# A helical minibinder against a Gemmatimonadota antitoxin

The starting design is a 74-residue minibinder that lays its second and fourth helices against an antitoxin from Gemmatimonadota. All structures here are computed, and the effect of each mutation is inferred from those predictions rather than measured.

Target sequence: MSIFTTKQYDALERAVVDGKRISVLRSGKREVVVVPRRLRLTGGREIIEATHPTTGDRLDIYIDEIERFEVVE

Starting binder: MSLREILIERFRELVKRYESGDKSVRFQILEVAIAIIEEVGFEEAVEIVKEIVKSPEYKERVLRYLQKYKEENQ

Here is the predicted structure of the unmutated complex.
Amino acid sequence: MSIFTTKQYDALERAVVDGKRISVLRSGKREVVVVPRRLRLTGGREIIEATHPTTGDRLDIYIDEIERFEVVE
Amino acid sequence: MSLREILIERFRELVKRYESGDKSVRFQILEVAIAIIEEVGFEEAVEIVKEIVKSPEYKERVLRYLQKYKEENQ
């Protein structure tokens, strides 16, 4: 699912506000769990600025590459 | 002409588009709101959001997002 519905965008924004983790599947890659920190627009592309929950390392995830995401505890 | 005035007018234009049904600007609105915080401070930015955003539900969502940004960026 590479284009989010309104409900999916709302869930993503709420996850940022609530400090929740999301599980993200991108085509051809293993599912990853991250903490979304900020929602940015760069070069016309929507980006989730996230951190790895264990290391704190930054990971930028392009929304147009996401097949599926879920909010997790 | 000032950066403050430029940012506020940009925010107003984007919010008008969003409330008219063009939701493609939602990330831009959030980023401009943050830029307003950086320019005028959190409390004044909140008053600007309250003035410009008309939809009560959307206003609350924007304000909660900015509160989280403030808390994380101190």

The site spans a target helix, bearing acidic D10 and E13 alongside Y9, V16 and V17, and a target strand, where R37, R38 and R40 mingle with L39 and L41. Below, residues belong to the binder unless marked as the target's.

On helix 2, F27 nestles among target Y9, L39, R40, E46 and I63. R26 rests on target Y9 and forms salt bridges with target D10 and E13, while E31 pairs with target R38 and R40. On helix 4, Y65 covers target V16, V17 and L39 and hydrogen-bonds to that leucine's backbone. R61 also engages target D10 and E13, and E72 pairs with target R37.

Each candidate is made from, and compared with, the best design so far, called the parent.

## 1. R26I and F27R

With R26I and F27R, predicted binding deteriorates sharply. The candidate cannot be placed reliably on the target, so only the old contacts offer clues. Isoleucine cannot keep the salt bridges of R26 to target D10 and E13, and arginine at 27 would bring positive charge beside target L39 and R40. Either could be costly.

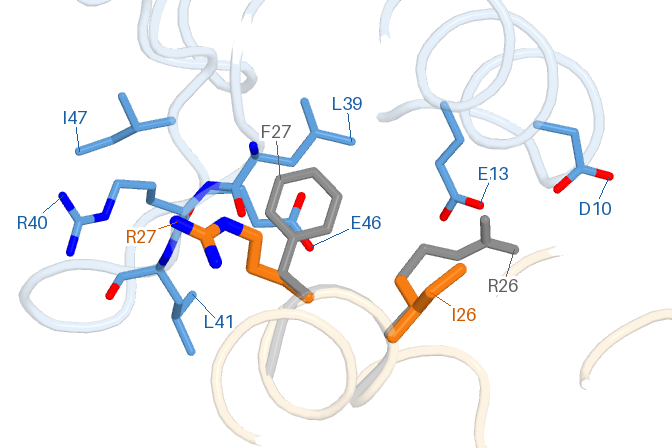
R26I and F27R overlaid on the parent's pose near target D10, E13, L39 and R40, with old side chains gray, new ones orange and target residues blue. Only one of the repeated predictions is pictured each time, with dashes for its possible hydrogen bonds; only those that persist from model to model count as bonds in the text.

## 2. F27H and R64V

For binding to the target, F27H with R64V is predicted to be highly detrimental. No dependable arrangement emerges. Histidine keeps a ring but is smaller and more polar than phenylalanine, perhaps a poor match for target Y9 and L39. Valine may also fall short of target V17, which R64 reaches.

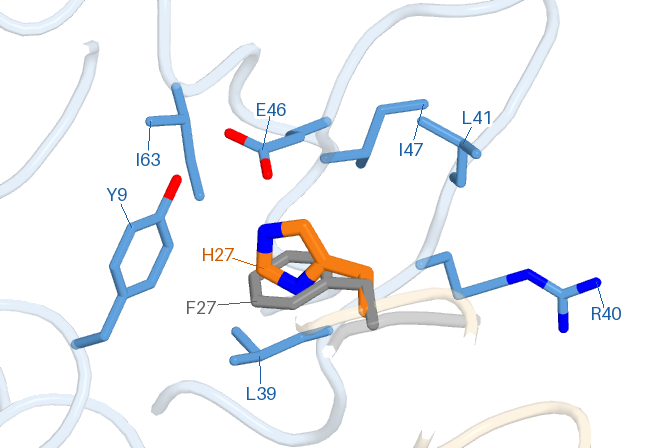
F27H among target Y9, L39, R40, E46 and I63.

## 3. E51S and Y58R

With E51S and Y58R, the modelled complex seems more tightly bound. On helix 4, Y58 has no lasting target contact, whereas R58 forms a salt bridge with target E13. R61 now also packs against that glutamate, though near the like charge of target R14. Position 51, on helix 3, stays out of contact, so the new charge pair is the likelier cause. Both mutations carry forward.

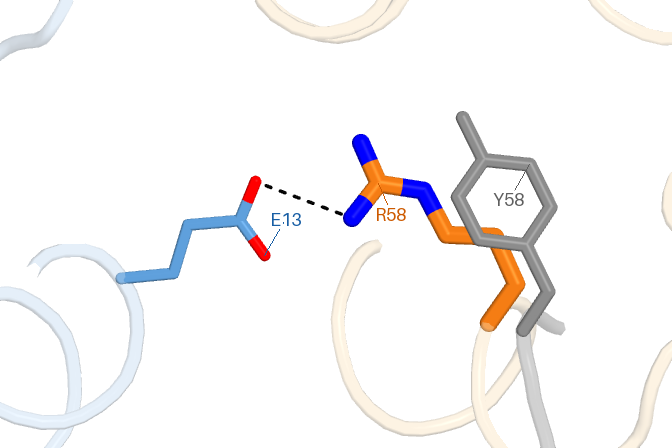
Y58R beside target E13.

## 4. F27Q and R58Q

The computed outcome of F27Q with R58Q is strongly negative for binding. The binder's position becomes uncertain. Glutamine at 27 offers a flexible amide where a flat nonpolar ring sat, and at 58 it lacks the charge that pairs with target E13. Packing and electrostatic attraction probably both suffer.

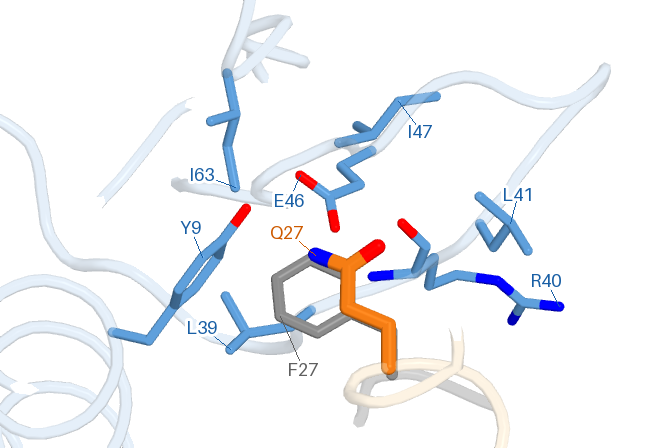
F27Q with target Y9, L39, R40 and I63.

## 5. Q28E and L30E

Carrying Q28E and L30E, the binder is expected to bind far worse than the parent, and its docking is unresolved. In the parent, Q28 lies against target L41, and L30 grazes target E13 and L39. The mutations would put carboxylates on helix 2 beside these leucines, where shedding water is costly, and E30 may also repel target E13.

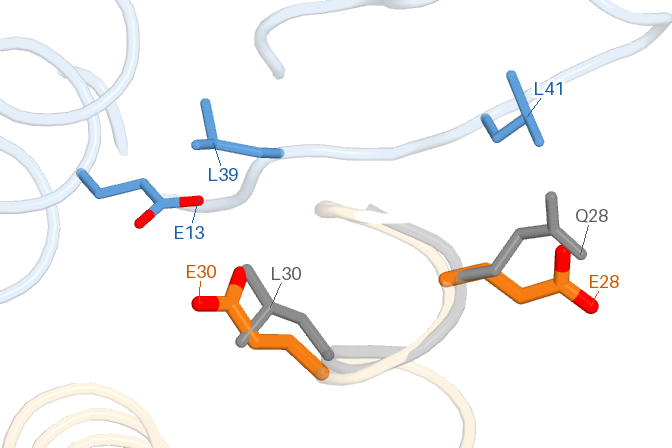
Q28E and L30E near target E13, L39 and L41.

## 6. F27M, E31Q, Y65R and E72Y

Under F27M, E31Q, Y65R and E72Y, predicted binding falls steeply, leaving no trustworthy model of the complex. The candidate gives up the aromatic rings at 27 and 65, along with the acids that pair with target R37, R38 and R40. With so much removed from both helices, no single mutation can be blamed.

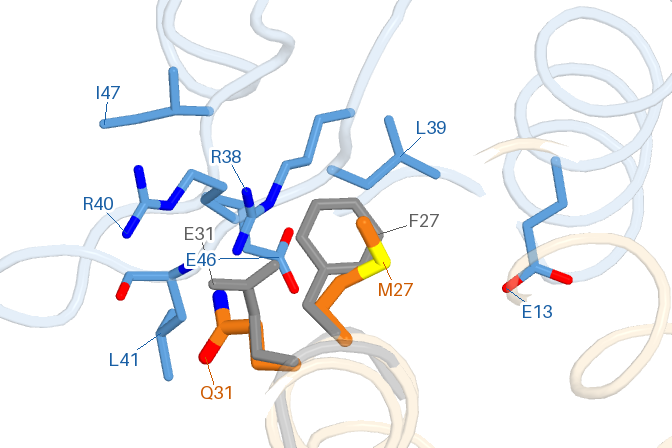
F27M and E31Q overlaid on the parent's pose near target R38, L39 and R40.

## 7. R61N and K68A

R61N with K68A is predicted to be severely detrimental to binding. The binder finds no convincing placement, although helix 2 is unchanged. Asparagine cannot form the salt bridges of R61 to target D10 and E13, and alanine lacks the long chain that K68 lays on target V17. Helix 4 thus appears to supply important contacts of its own.

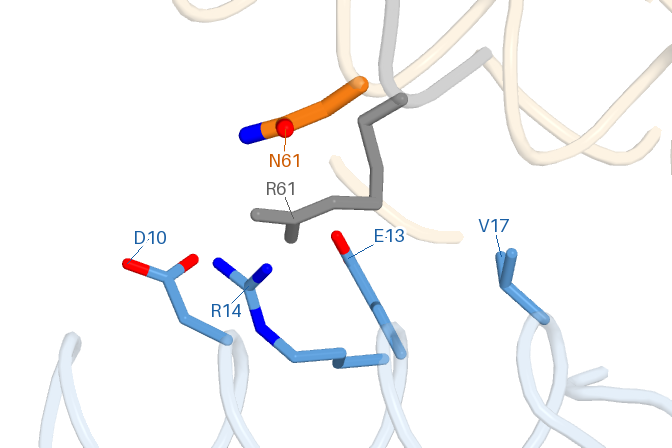
R61N near target D10, E13, R14 and V17.

## 8. F27N, L30W, Y65W and E72N

With F27N, L30W, Y65W and E72N, the modelled complex seems much more loosely bound, and its geometry is in doubt. The asparagines remove the ring at 27 and the charge facing target R37. The tryptophans do not compensate: one may crowd target L39, and the other lacks the tyrosine hydroxyl that presumably bonds to the target backbone.

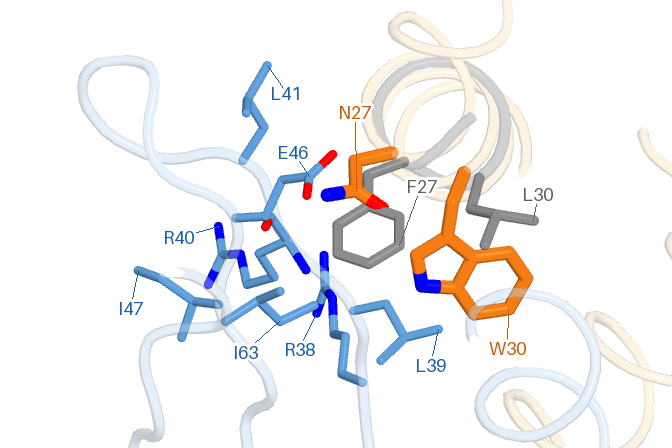
F27N and L30W overlaid on the parent's pose near target R38, L39, R40 and I63.

## 9. F27Y, Q28S, K68E and Y69L

Computed against the parent, F27Y, Q28S, K68E and Y69L are heavily unfavorable for binding. No clear binding mode remains. Tyrosine adds only a hydroxyl at 27, which a snug hollow might not accept. However, the other mutations disturb packing on target L41 and V17 and a glancing contact with target R38, so the cause stays open.

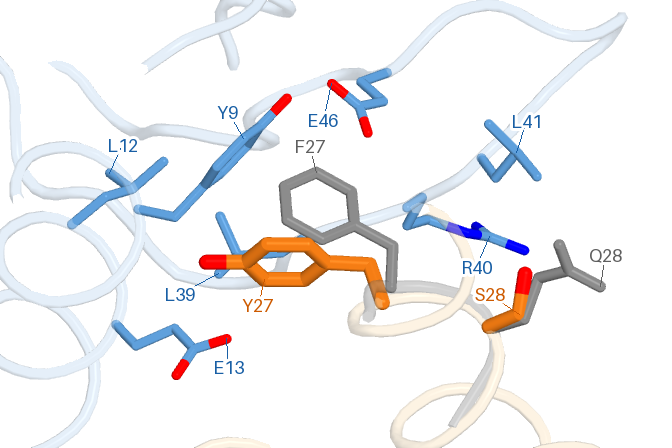
F27Y and Q28S overlaid on the parent's pose near target Y9, L39, L41 and E46.

## 10. F27P, I34L, R58L and K68R

Carrying F27P, I34L, R58L and K68R, the binder is predicted to bind much worse, with no well-defined position on the target. Proline removes the aromatic ring and may distort helix 2, while L58 cannot form a salt bridge with target E13. These changes could mask any effect of the milder ones at 34 and 68, beside target R38 and V17.

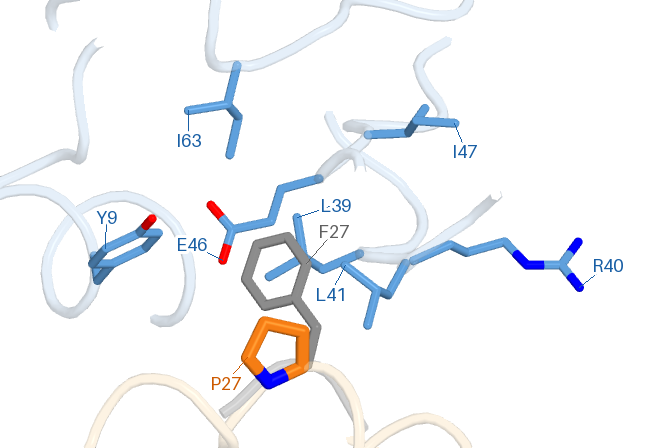
F27P overlaid on the parent's pose among target Y9, L39, R40 and I63.

## 11. E31D, I34V, I36L and E72D

With E31D, I34V, I36L and E72D, predicted binding improves over the parent. The shorter side chains keep their partners: D31 pairs with target R38 and R40, V34 rests against target R38, and D72 pairs with target R37. Position 36 remains outside the interface.

Elsewhere, L30 now packs against target L39 and Y65 against target R38, although K68 comes near the like charge of target R37. Trimming side chains while preserving their chemistry may let the helices settle closer to the target strand. This candidate becomes the parent.

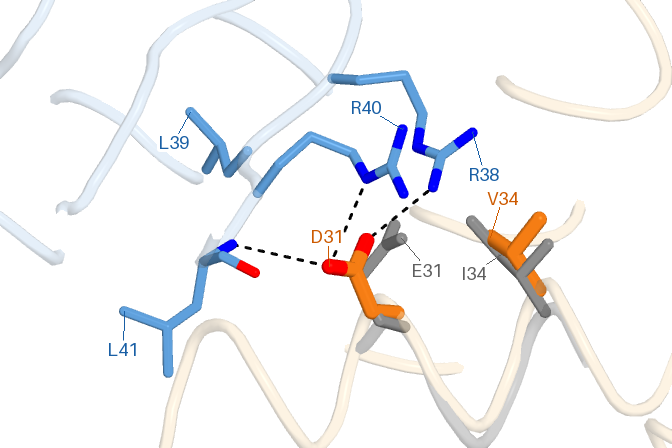
E31D and I34V beside target R38, L39 and R40.

## 12. E9A and E43D

For binding to the target, E9A with E43D is predicted to be roughly neutral. Position 9 on helix 1 and position 43 on helix 3 make no persistent target contact before or after, which fits the lack of effect. The parent is retained.

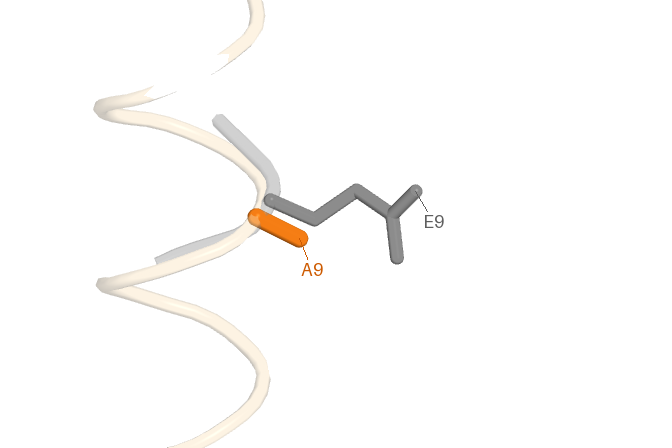
E9A, with no target residue near enough to be drawn.

## 13. I37M and V46A

With I37M and V46A, the modelled complex seems more tightly bound. Neither position, on helices 2 and 3 respectively, holds a target contact in either design. The one new feature, E57 approaching target E13, should if anything be repulsive, so the contacts do not explain the gain. Both mutations pass into the new parent.

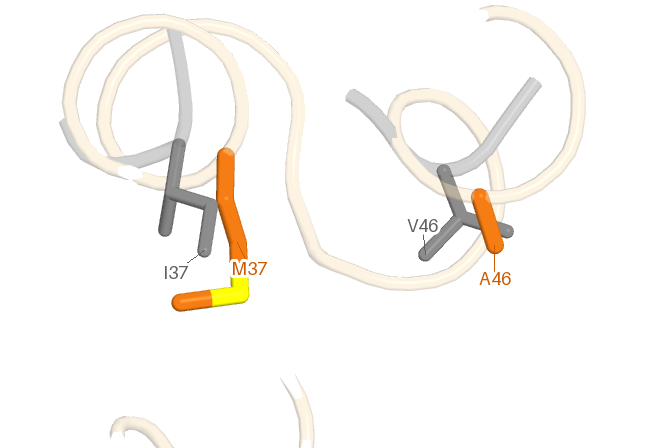
I37M and V46A, with no target residue within drawing distance.

## 14. Q28W and R61W

The computed outcome of Q28W with R61W is strongly negative for binding. Despite its size, W28 only brushes target L41, against which glutamine packed. W61 lies on target R14 and V17 but forfeits the salt bridges to target D10 and E13. R26 picks up a bridge to target D10, and E57 is no longer close to target E13, yet neither rescues the candidate. Nonpolar bulk appears a poor substitute for charge at 61.

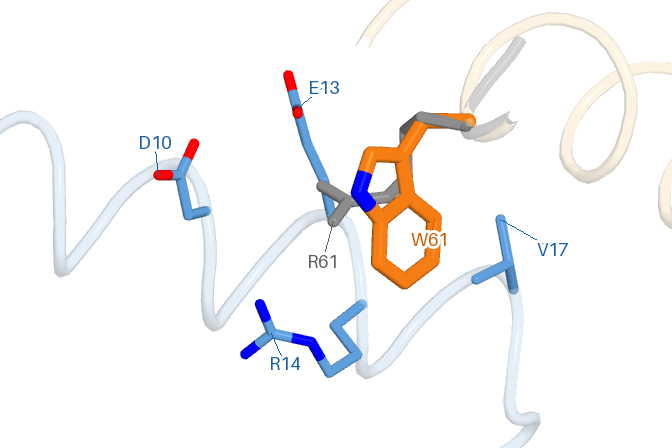
R61W near target D10, E13, R14 and V17.

## 15. R26S, F27M, R61N and Y65K

Carrying R26S, F27M, R61N and Y65K, the binder is expected to bind far worse, and cannot be located with confidence. In this parent, R26 simply leans on target Y9, which serine may not reach. Methionine and lysine replace rigid rings with flexible chains, and N61 abandons the charge pairing with target D10 and E13. The losses probably compound.

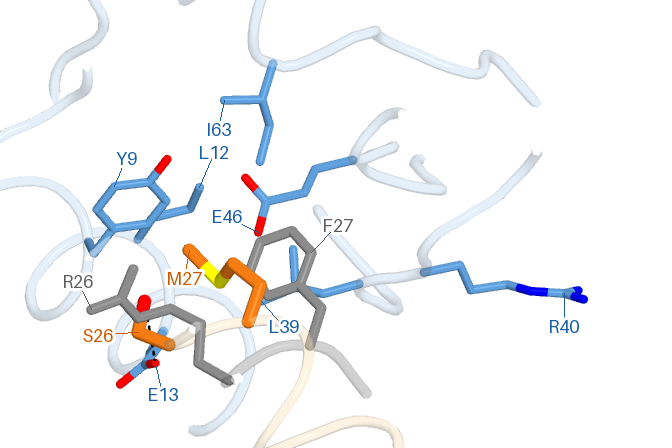
R26S and F27M near target Y9, E13, L39 and I63.

## 16. R64I and K68L

With R64I and K68L, predicted binding deteriorates greatly, and no credible docking results. Both parent residues flank target V17, and R64 by now also forms a salt bridge with target D18. Nonpolar replacements might seem suited to a valine, and L68 removes a like charge near target R37. The result suggests that the reach or charge of the original side chains matters more.

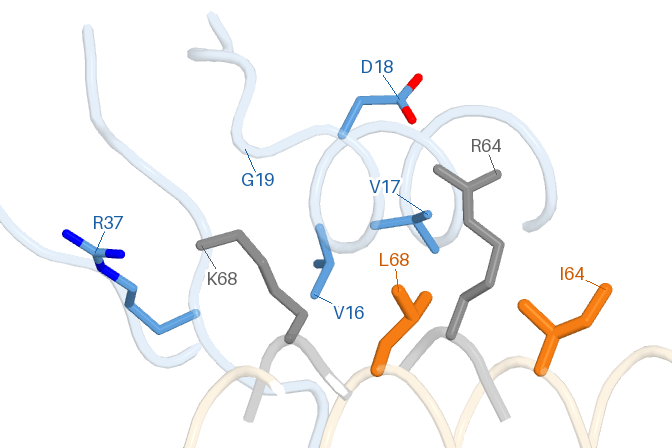
R64I and K68L around target V16, V17, D18 and R37.

## 17. D31E, V34W, R61T and Y65G

Together, D31E, V34W, R61T and Y65G are predicted to be detrimental to binding. E31 pairs with target R38 but no longer with target R40. T61 touches target E13 and V17 and hydrogen-bonds to target R14, but makes no salt bridge. G65 merely skims target V17 and loses the hydrogen bond to target L39, while F27 slips from target Y9, R40 and E46.

W34 keeps target R38 and reaches target V16, perhaps filling some of the space the tyrosine leaves, and R26 re-engages target D10 and E13. These gains may limit the damage, but the parent stands.

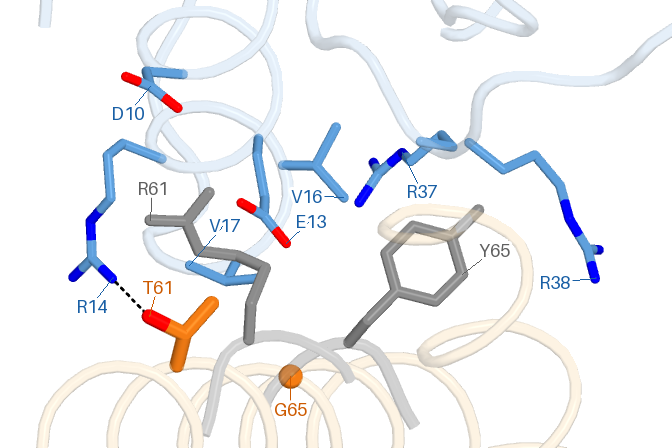
R61T and Y65G near target E13, R14, V16, V17 and R38.

## The resulting design and what the target asks of it

The best design is candidate 13, which accumulates E31D, I34V, I36L, I37M, V46A, E51S, Y58R and E72D. It is predicted to bind far better than the starting design, and its interface is modelled with confidence.

Final binder: MSLREILIERFRELVKRYESGDKSVRFQILDVAVALMEEVGFEEAAEIVKSIVKSPERKERVLRYLQKYKEDNQ

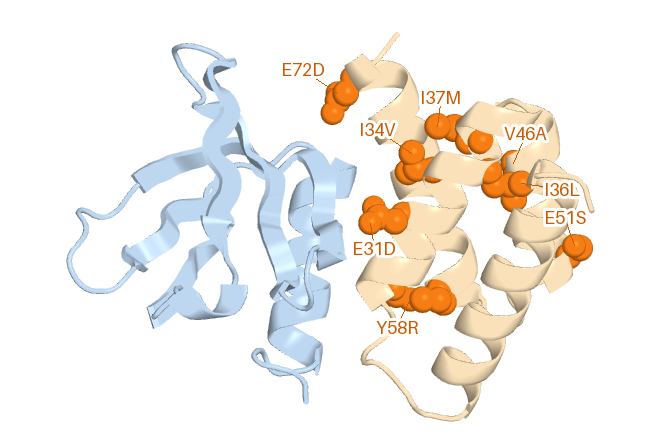
The whole final complex, with the target pale blue, the binder pale orange and side chains that differ from the start as orange spheres.

The predictions favor an aromatic core: phenylalanine at 27, among target Y9, L39, R40, E46 and I63, and tyrosine at 65, covering target V16, V17 and R38 while bonding to the backbone of target L39. Every candidate replacing either fares worse, though always with other mutations present. Q28, L30 and V34 extend the packing along the target strand.

Around this core, the predictions favor complementary charges. The target helix suits long, basic side chains, with R58 and R61 at its acidic D10 and E13 patch, R64 at target D18, and both R64 and K68 against target V17. The arginines of the target strand suit acids at 31 and 72, where aspartates do well in combination with valine at 34.

The changes to avoid, on this computed evidence, are those that remove the aromatic rings, neutralize the charge pairs, add acids at 28 and 30, or trade long basic residues for nonpolar ones. The favored binder keeps its anchors, adds a positive charge within reach of target E13, and meets the target strand with compact side chains of matching chemistry.